User: The site on the bacterial ATPase YchF mixes an acidic loop, nonpolar side chains on helices, and strands carrying both charges. How does an antibody Fv cover the greasy parts without burying polar groups unpartnered?

Target: MFLDDLGLKESGLEKLIKASYRILGLQSFLTSGEDETRAWTIKIGTKAPQAAGKIHTDFERGFIKAEVVNYKDLLEQGSLAAAREKGLVGMEGKEYVVKDGDVILFRFNV

Starting Fv: VH: QVQLVQSGAEVKKPGASVKVSCKASGYTSTWINIHWVRQAPGQGLEWMGYILLERGVPKYNEKFRGKATMTSDTSASTAYMELSSLRSDDTAVYYCARQLLARSYIDYWGQGTTVTVSS VL: DIVMTQSPSTLSASVGDRVTITCKASQDIDDYLAWYQQKPGKAPKLLISDASILRSGVPSRFSGSGSGTEFTLTISSLQPDDFATYFCQQYLSSNRTFGQGTKLEIK

Backbone model:
């Protein structure tokens, strides 16, 4: 899985992009590949398997579960392991509605 | 391509301190942890801690609390580790290594910095 | 701390051999385990993450298996380039720990 992305920083351009997303009913979630973290655009209300499908069409059908943490919690805690130790990381199934700024690690049958 | 470039080898006397740098390049995100790992001559790998570049917040292995101080310069994509009150048993190769914040495993390593402490 | 114990400490083998290295965790770490290869004078190189995921650019003769407390690294047909020291590392905990290493030597 190759991801190409800019890190999430609060800038004037980022705030303008976020405003456009809300008008269009869109939001973002984050994943990480071998080289970098990447943001993906989805409709508000998208569930975890469909969000995985944005990465690759095969991932929707192969979805098993997702490990989810909000990016703000992840930054505050300093690592995924630290966030997990604080109970901030959810293990979510097929009915999970993805939220804006979710960092998601998907598990698949491929 | 991702690179971690560390500062050069150091020779120090007991009681001195040393500051090793680690510059990350090949991507633009500061959403990474830089880990520090030491390897004494002929020995295995020993995890010392990490620092989140974005926030400059370190997590230490308790064995090295007070010995090691980890800092960062986010704008320069650079992490630092300072070792204080050096003793001869601090002689080792010190590696920095990258872990993407949204992953938990270390994926790329710096070339290592040899610190030799001798009288 | 989660103690990672590797076996054997040293393994002598010939080119073409199938070799297996074991890593045991002192508690259940699910699949939060990586394998590293280190050649003398060089930094470690990531081979396998999440116990079994082969990293890009790593030869397919390398494989990893296991979950919970017991993990294996297997090299199906040993090549000259594979003589090195191998480390496992757990990353379930913020306080990361490495196994003590397994040195793979030419017989």
């Amino acid at each position: 899985m190759f991801l190409d992305d800019l890190g999430l920083k609060e800038s004037g351009l980022e705030k303008l992009i976020k405003a456009s997303y809300r008008i269009l009913g869109l939001q973002s979630f984050l994943t990480s590949g071998e080289d970098e973290t990447r943001a993906w655009t989805i409709k508000i209300g998208t569930k975890a398997p469909q969000a995985a499908g944005k990465i690759h069409t095969d991932f929707e059908r192969g979805f098993i579960k997702a490990e989810v943490v909000n990016y703000k919690d992840l930054l505050e805690q300093g690592s995924l392991a630290a966030a997990r130790e604080k109970g901030l990381v959810g293990m979510e199934g097929k009915e999970y509605v993805v939220k804006d700024g979710d960092v998601i690690l998907f598990r698949f049958n491929v | 391509q991702v690179q971690l470039v560390q500062s050069g080898a150091e020779v120090k006397k007991p009681g001195a301190s040393v500051k090793v740098s680690c510059k990350a390049s090949g991507y633009t995100s500061t959403w990474i942890n830089i880990h520090w790992v030491r390897q004494a001559p002929g020995q295995g790998l020993e995890w010392m801690g990490y620092i989140l570049l974005e926030r400059g917040v370190p997590k230490y292995n308790e064995k090295f609390r007070g010995k090691a101080t980890m800092t960062s310069d986010t704008s320069a994509s650079t992490a630092y580790m300072e070792l204080s009150s050096l003793r001869s048993d601090d002689t080792a190769v010190y590696y920095c290594a990258r872990q993407l914040l949204a992953r938990s495993y270390i994926d790329y390593w710096g070339q290592g910095t040899t610190v030799t402490v001798s009288s | 701390d989660i103690v990672m114990t590797q076996s054997p400490s040293t393994l002598s083998a010939s080119v073409g051999d199938r070799v297996t290295i074991t890593c045991k965790a002192s508690q259940d770490i699910d699949d939060y385990l990586a394998w590293y290869q280190q050649k003398p004078g060089k930094a470690p190189k990531l081979l396998i993450s999440d116990a079994s995921i082969l990293r890009s650019g790593v030869p397919s003769r390398f494989s990893g298996s296991g979950s919970g407390t017991e993990f294996t690294l297997t090299i199906s047909s040993l090549q000259p380039d594979d003589f090195a020291t191998y480390f496992c590392q757990q990353y379930l905990s913020s306080n990361r720990t490495f196994g003590q290493g397994t040195k793979l030597e030419i017989k």

Reply: We can compare replacements one at a time against the running best. All structures and binding effects here are computed predictions, not laboratory measurements. Binder residues carry HC or LC, for heavy or light chain, and unmarked residues are the target's. Numbering is sequential along each chain, not by an antibody scheme.

User: I need a binder at least as good as the start. Does HC A102T clear that bar?

Reply: Yes, it is predicted to surpass it. In CDR-H3, HC Ala102 simply rests against Ser32. Threonine hydrogen-bonds to Ser32 and Thr37 and packs against Thr37 and Val103. Its hydroxyl and methyl probably suit these partly polar strands. It becomes the running best.

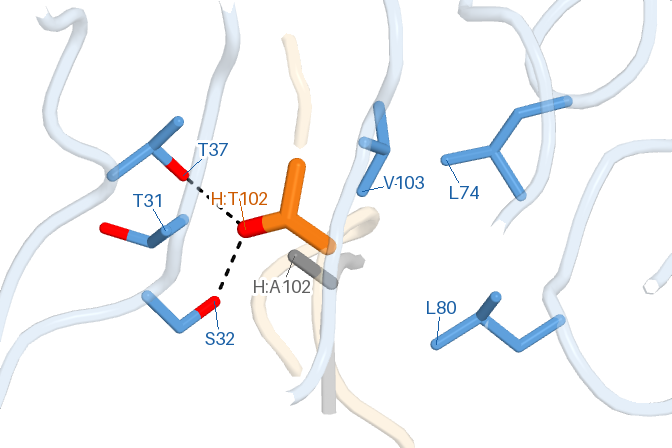
HC A102T near target Ser32, Thr37 and Val103, with the old side chain gray, the new one orange and target residues blue. Each close-up shows one of several predicted models, with close polar atoms joined by dashes; the text counts only contacts that most of the models share.

User: Briefly, how does HC S29F change binding?

Reply: It sharply erodes predicted binding. HC Ser29, in CDR-H1, has no stable target contact. Phenylalanine reaches Leu8 and Lys9, and its backbone bonds to that of Thr37, but HC Tyr27, HC Tyr50 and HC Glu54 lose their packing. The ring may gain its contacts by shifting the whole fit.

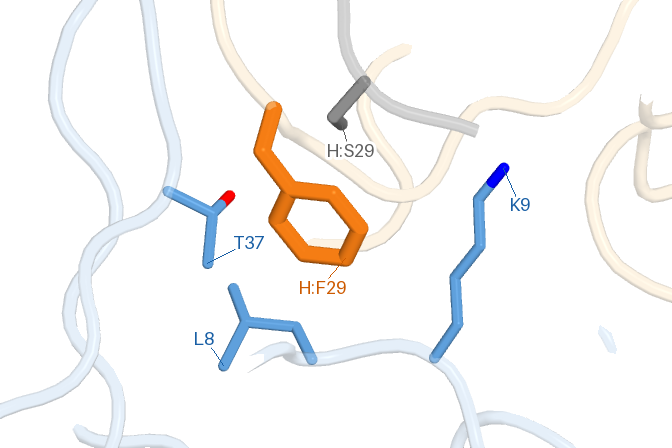
HC S29F near target Leu8, Lys9 and Thr37, with the old binder laid onto the new pose.

User: Sort HC N33T into a bin: stronger, weaker or no change.

Reply: No change, as modelled. Both side chains hydrogen-bond from CDR-H1 to the backbone of Gly78, so either small polar group seems adequate. The running best keeps asparagine.

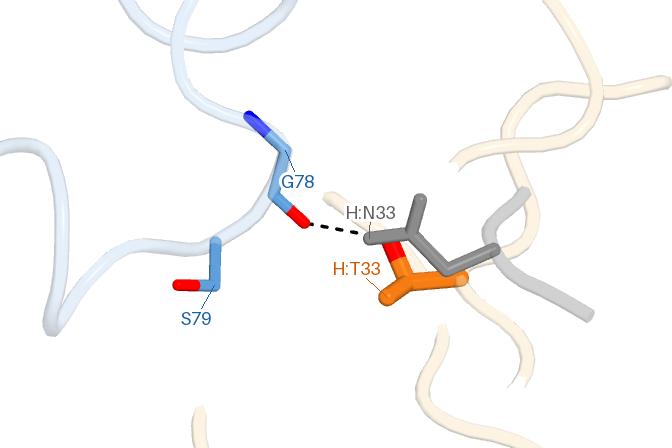
HC N33T beside target Gly78 and Ser79.

User: Is HC W31N likely to gain or lose affinity?

Reply: It is expected to lose a great deal. HC Trp31, in CDR-H1, lies against Leu30, Tyr71 and Leu75, whereas asparagine only grazes Lys9 and Leu75. A small amide presumably cannot cover this hydrophobic patch as the broad indole does.

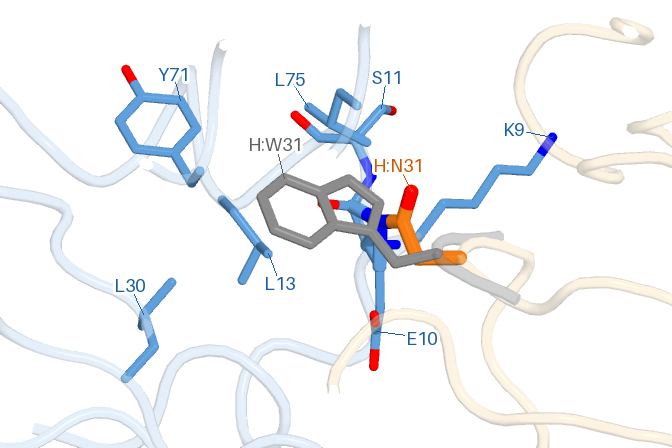
HC W31N with target Lys9, Leu30, Tyr71 and Leu75.

User: If HC R55Y were made, would binding suffer?

Reply: Yes, predicted binding suffers badly. HC Arg55, in CDR-H2, only brushes Leu75 and Glu76, and the tyrosine variant cannot be placed reliably on the target. Positive charge near Glu76 may matter, but such light contacts do not explain so large a drop.

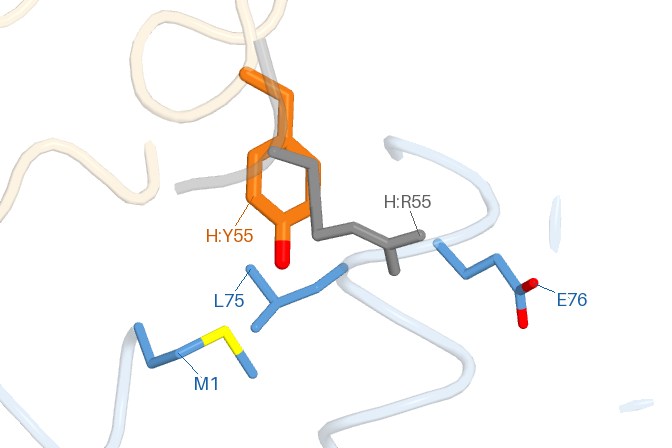
HC R55Y near target Leu75 and Glu76.

User: Is the HC T28Y variant a weaker or stronger partner?

Reply: Much weaker, the prediction suggests. Neither residue at this CDR-H1 position keeps a contact with the target, so the interface offers no direct explanation.

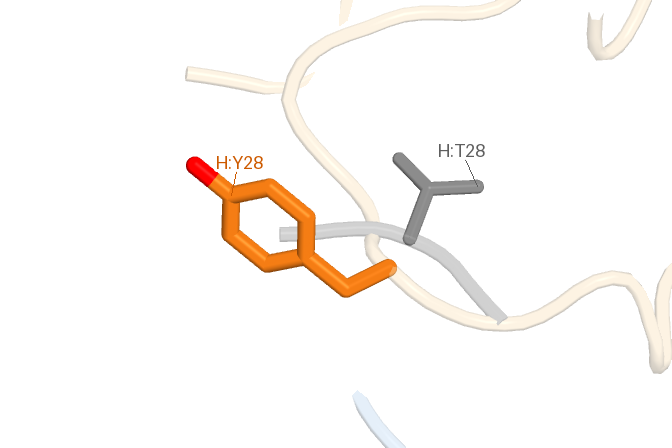
HC T28Y, with no target residue close enough to draw.

User: Does LC S56L at least match the running best?

Reply: No, it is predicted to fall short. In CDR-L2, the backbone of LC Ser56 hydrogen-bonds to Glu34 in the acidic loop. Leucine packs against Glu34 without that bond, probably a poor trade beside a carboxylate.

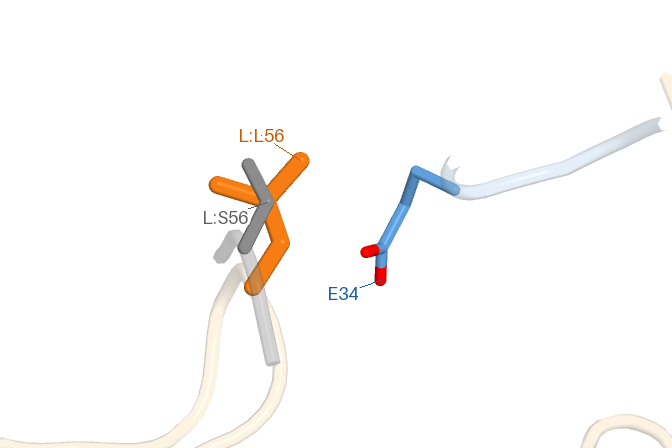
LC S56L beside target Glu34.

User: What does LC Y32D do to binding?

Reply: It severely erodes computed binding. LC Tyr32, in CDR-L1, hydrogen-bonds to Glu67 and leans on Arg84. With aspartate, no dependable bound arrangement emerges. Losing the ring and hydroxyl, and bringing negative charge toward Glu67, are plausible causes.

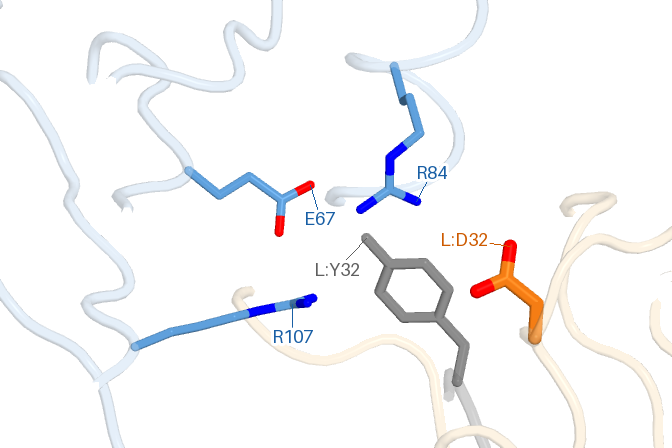
LC Y32D with target Glu67, Arg84 and Arg107.

User: Where does HC T28L belong: stronger, weaker or unchanged?

Reply: Weaker, by prediction. Like threonine and tyrosine, leucine makes no lasting contact here. Both larger residues may disturb the shape of CDR-H1, though the contacts cannot show that.

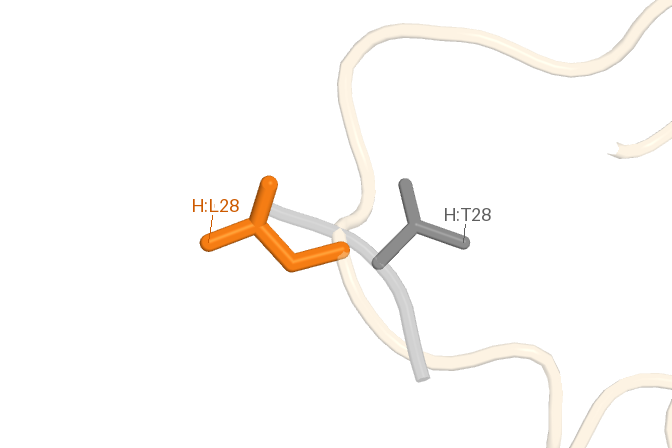
HC T28L, with no target residue within drawing range.

User: Would you expect LC D31W to gain or lose affinity?

Reply: It is predicted to gain. LC Asp31, in CDR-L1, forms a salt bridge with Arg107. Tryptophan gives that up and lies across Lys65, Met91 and Arg107. Lysine and arginine have long hydrocarbon stems, and covering them along with methionine may be worth more than an ion pair competing with water. This replacement joins HC A102T in the running best.

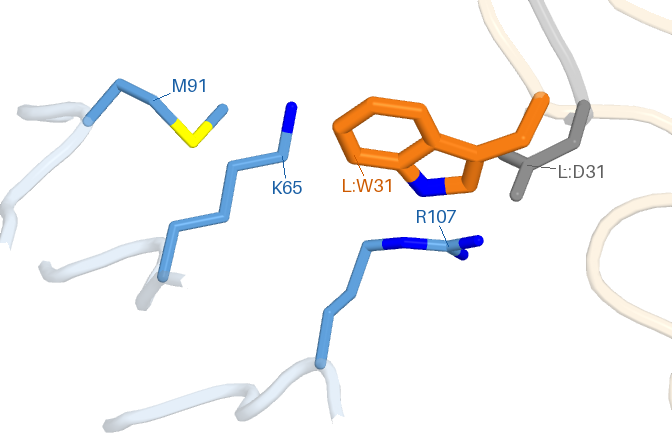
LC D31W with target Lys65, Met91 and Arg107.

User: On this new background, would HC W31N hurt binding?

Reply: Yes, the modelled loss is again large. Here HC Trp31 contacts Glu10, Leu30, Tyr71 and Leu75. Asparagine manages a hydrogen bond to Tyr71, which apparently cannot repay the lost nonpolar burial.

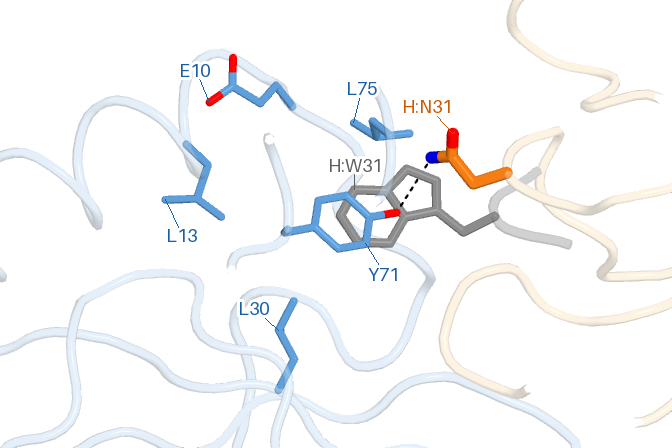
HC W31N with target Glu10, Leu30, Tyr71 and Leu75.

User: Does LC S94F make a weaker or stronger partner?

Reply: Weaker, it appears from the prediction. LC Ser94, in CDR-L3, nestles against Ala81 and Ala82 and hydrogen-bonds to Glu85 through both backbone and side chain. Phenylalanine retains only the backbone bond, suggesting that this helix face prefers a small hydroxyl-bearing residue.

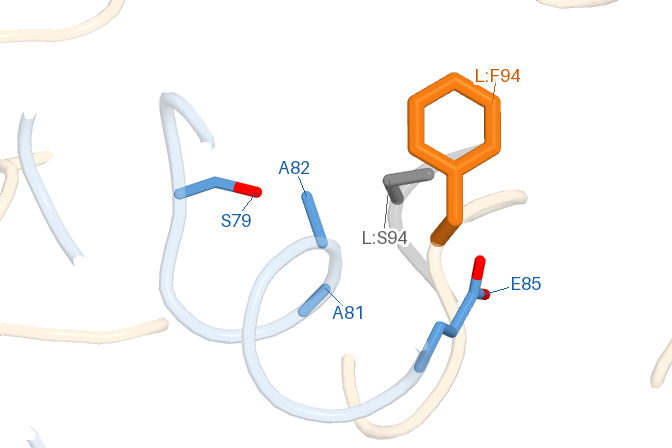
LC S94F beside target Ala81, Ala82 and Glu85.

User: Is HC E54N at least as good as the running best?

Reply: No, its computed binding falls far short. HC Glu54, in CDR-H2, rests on Leu75, while asparagine holds no contact. HC Arg55 also leaves Leu75, and HC Trp31 comes off Leu30 and Tyr71. The longer glutamate may help seat those residues on the hydrophobic patch.

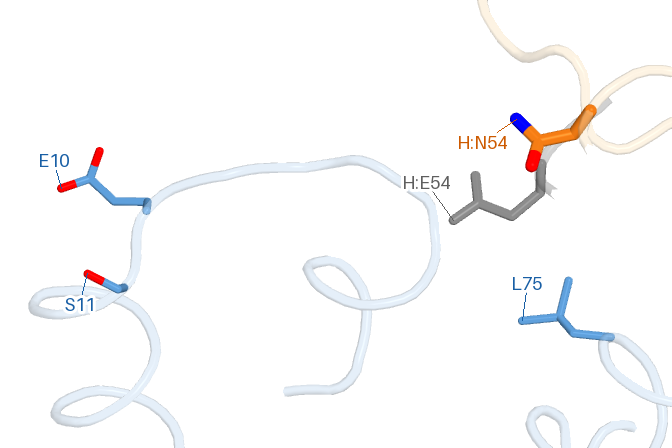
HC E54N near target Glu10, Ser11 and Leu75.

User: How does HC T102P alter binding?

Reply: It is predicted to erode it heavily. HC Thr102 bonds to Ser32 and Thr37 and touches Val103, but the proline variant's placement is too uncertain to assign contacts. Proline lacks both the hydroxyl and a backbone NH, and its ring may distort CDR-H3.

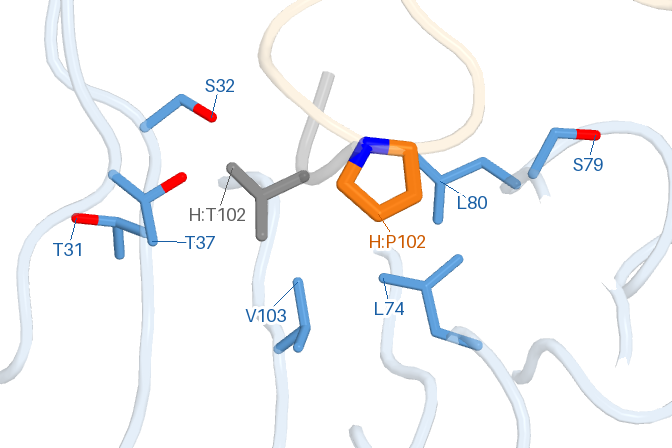
HC T102P laid onto the earlier design's pose, near target Ser32, Thr37 and Val103.

User: Which bin takes HC R103Q: stronger, weaker or no change?

Reply: Stronger, as computed. HC Arg103, in CDR-H3, packs against Ser32, whereas glutamine just skims Ser32, Leu80 and Leu105. HC Thr102 loses its bonds to Ser32, while LC Arg55 gains a salt bridge with Asp35 and a hydrogen bond to the Glu34 backbone. Glutamine's own contacts do not explain the gain, so perhaps it lets the acidic loop settle better against the light chain. The replacement is carried forward.

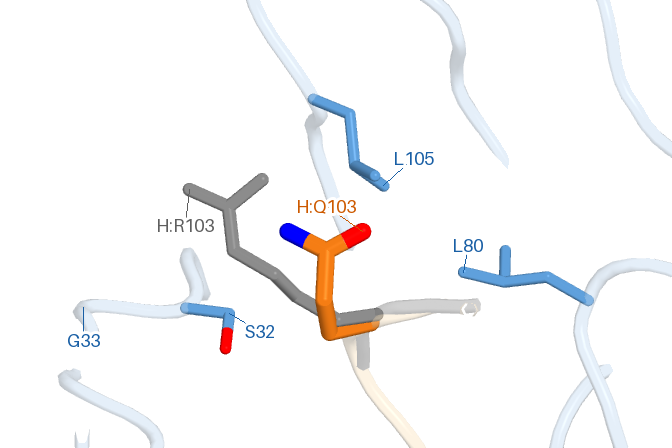
HC R103Q with target Ser32, Leu80 and Leu105.

User: Is affinity likely to rise or fall with HC T102L?

Reply: It is expected to fall. Leucine keeps threonine's packing against Thr37 and Val103 and adds Leu30, Thr31 and Leu74, but drops the hydrogen bond to Thr37. HC Arg98 and LC Arg55 also lose bonds to the acidic loop's backbone. The extra bulk seems to cost more in polar contacts than it earns.

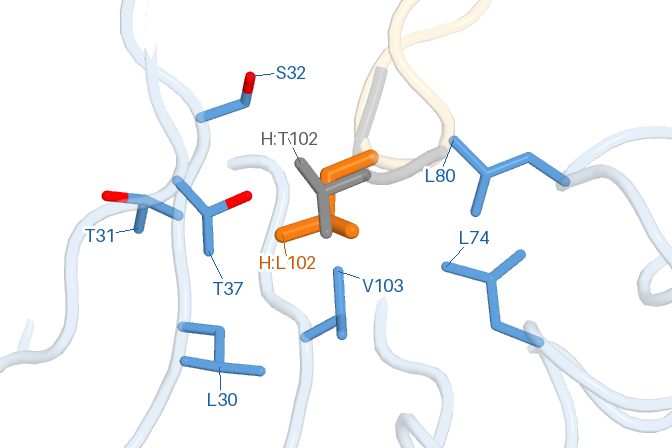
HC T102L among target Leu30, Thr31, Thr37, Leu74 and Val103.

User: Would binding suffer with LC Y32W?

Reply: Yes, according to the prediction. Tryptophan still lies against Glu67 and Arg84, but tyrosine's hydrogen bond to Glu67 disappears, and neighbouring LC Trp31 loses Met91. Together with the aspartate step, this suggests that the position needs both a modest ring and its hydroxyl.

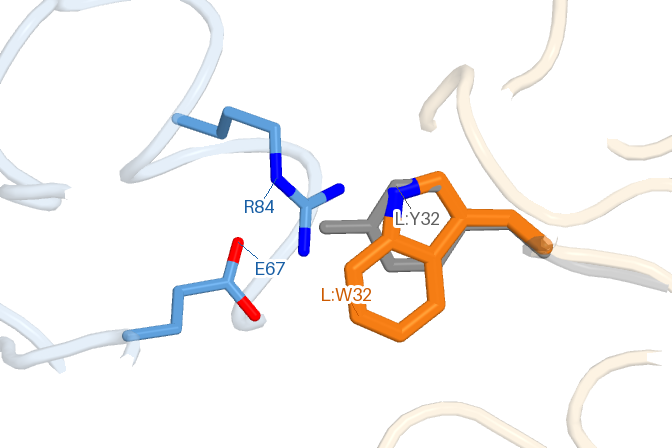
LC Y32W beside target Glu67 and Arg84.

User: Is HC L100K a weaker or stronger partner?

Reply: Far weaker, as modelled. HC Leu100, in CDR-H3, sits against Asp35 and Glu36. Lysine might seem suited to those acids, yet it bonds to the Gly33 backbone and forms no salt bridge. HC Arg98 and HC Tyr108 both lose hydrogen bonds to Asp35, so leucine's packing probably helps position the loop for them.

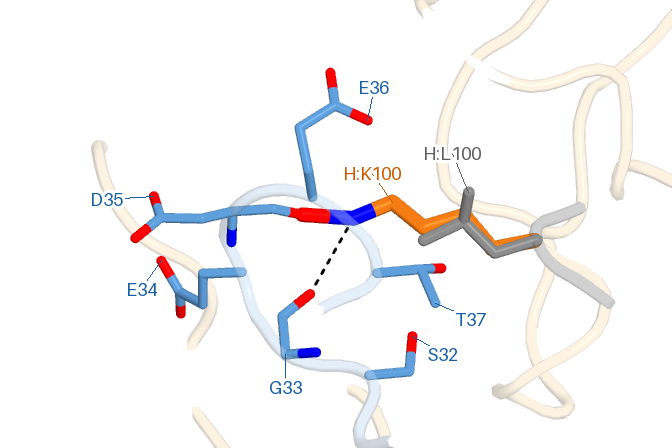
HC L100K along target Gly33, Glu34, Asp35 and Glu36.

User: Which design comes out best overall?

Reply: The one carrying HC A102T/R103Q and LC D31W. It is predicted to bind far better than the start, and its interface is modelled with confidence.

Its sequence: VH: QVQLVQSGAEVKKPGASVKVSCKASGYTSTWINIHWVRQAPGQGLEWMGYILLERGVPKYNEKFRGKATMTSDTSASTAYMELSSLRSDDTAVYYCARQLLTQSYIDYWGQGTTVTVSS VL: DIVMTQSPSTLSASVGDRVTITCKASQDIDWYLAWYQQKPGKAPKLLISDASILRSGVPSRFSGSGSGTEFTLTISSLQPDDFATYFCQQYLSSNRTFGQGTKLEIK

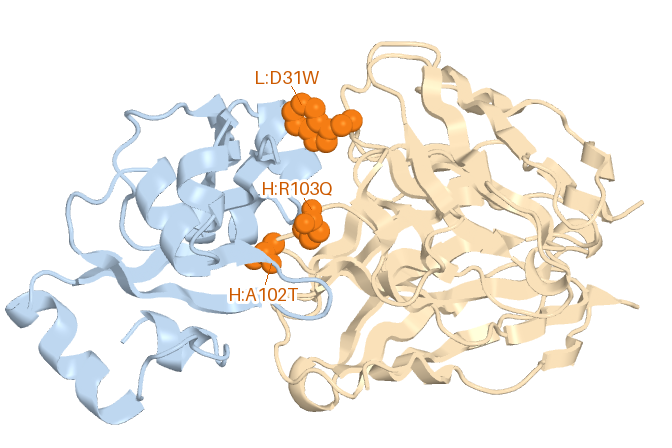
The whole final complex, with the target pale blue, the binder pale orange, and the side chains of HC A102T/R103Q and LC D31W as orange spheres.

User: What does this target want from a binder?

Reply: The predictions favor broad aromatic cover on two patches: HC Trp31 over Leu30, Tyr71 and Leu75, and LC Trp31 over Lys65, Met91 and Arg107. HC Glu54 and HC Leu101 add packing around Leu75.

At the acidic loop, they favor nonpolar HC Leu100 surrounded by polar partners: HC Arg98, HC Tyr108, LC Arg55 and LC Ser56. Nearby, HC 102 does best as a compact threonine that bonds to Thr37, and HC 103 does better as glutamine than as arginine. Hydroxyls suit two other glutamates, with LC Tyr32 meeting Glu67 and LC Ser94 meeting Glu85. HC 33 accepts asparagine or threonine against the Gly78 backbone.

The predictions argue against bulk at HC 28 and HC 29, asparagine at HC 31 or HC 54, tyrosine at HC 55, lysine at HC 100 and proline at HC 102. They also disfavor trading a well-placed hydrogen bond for a larger hydrophobic group, as at HC 102, LC 32, LC 56 and LC 94. Beside this target's charged residues, they can favor a side chain that packs well over one that merely carries the opposite charge.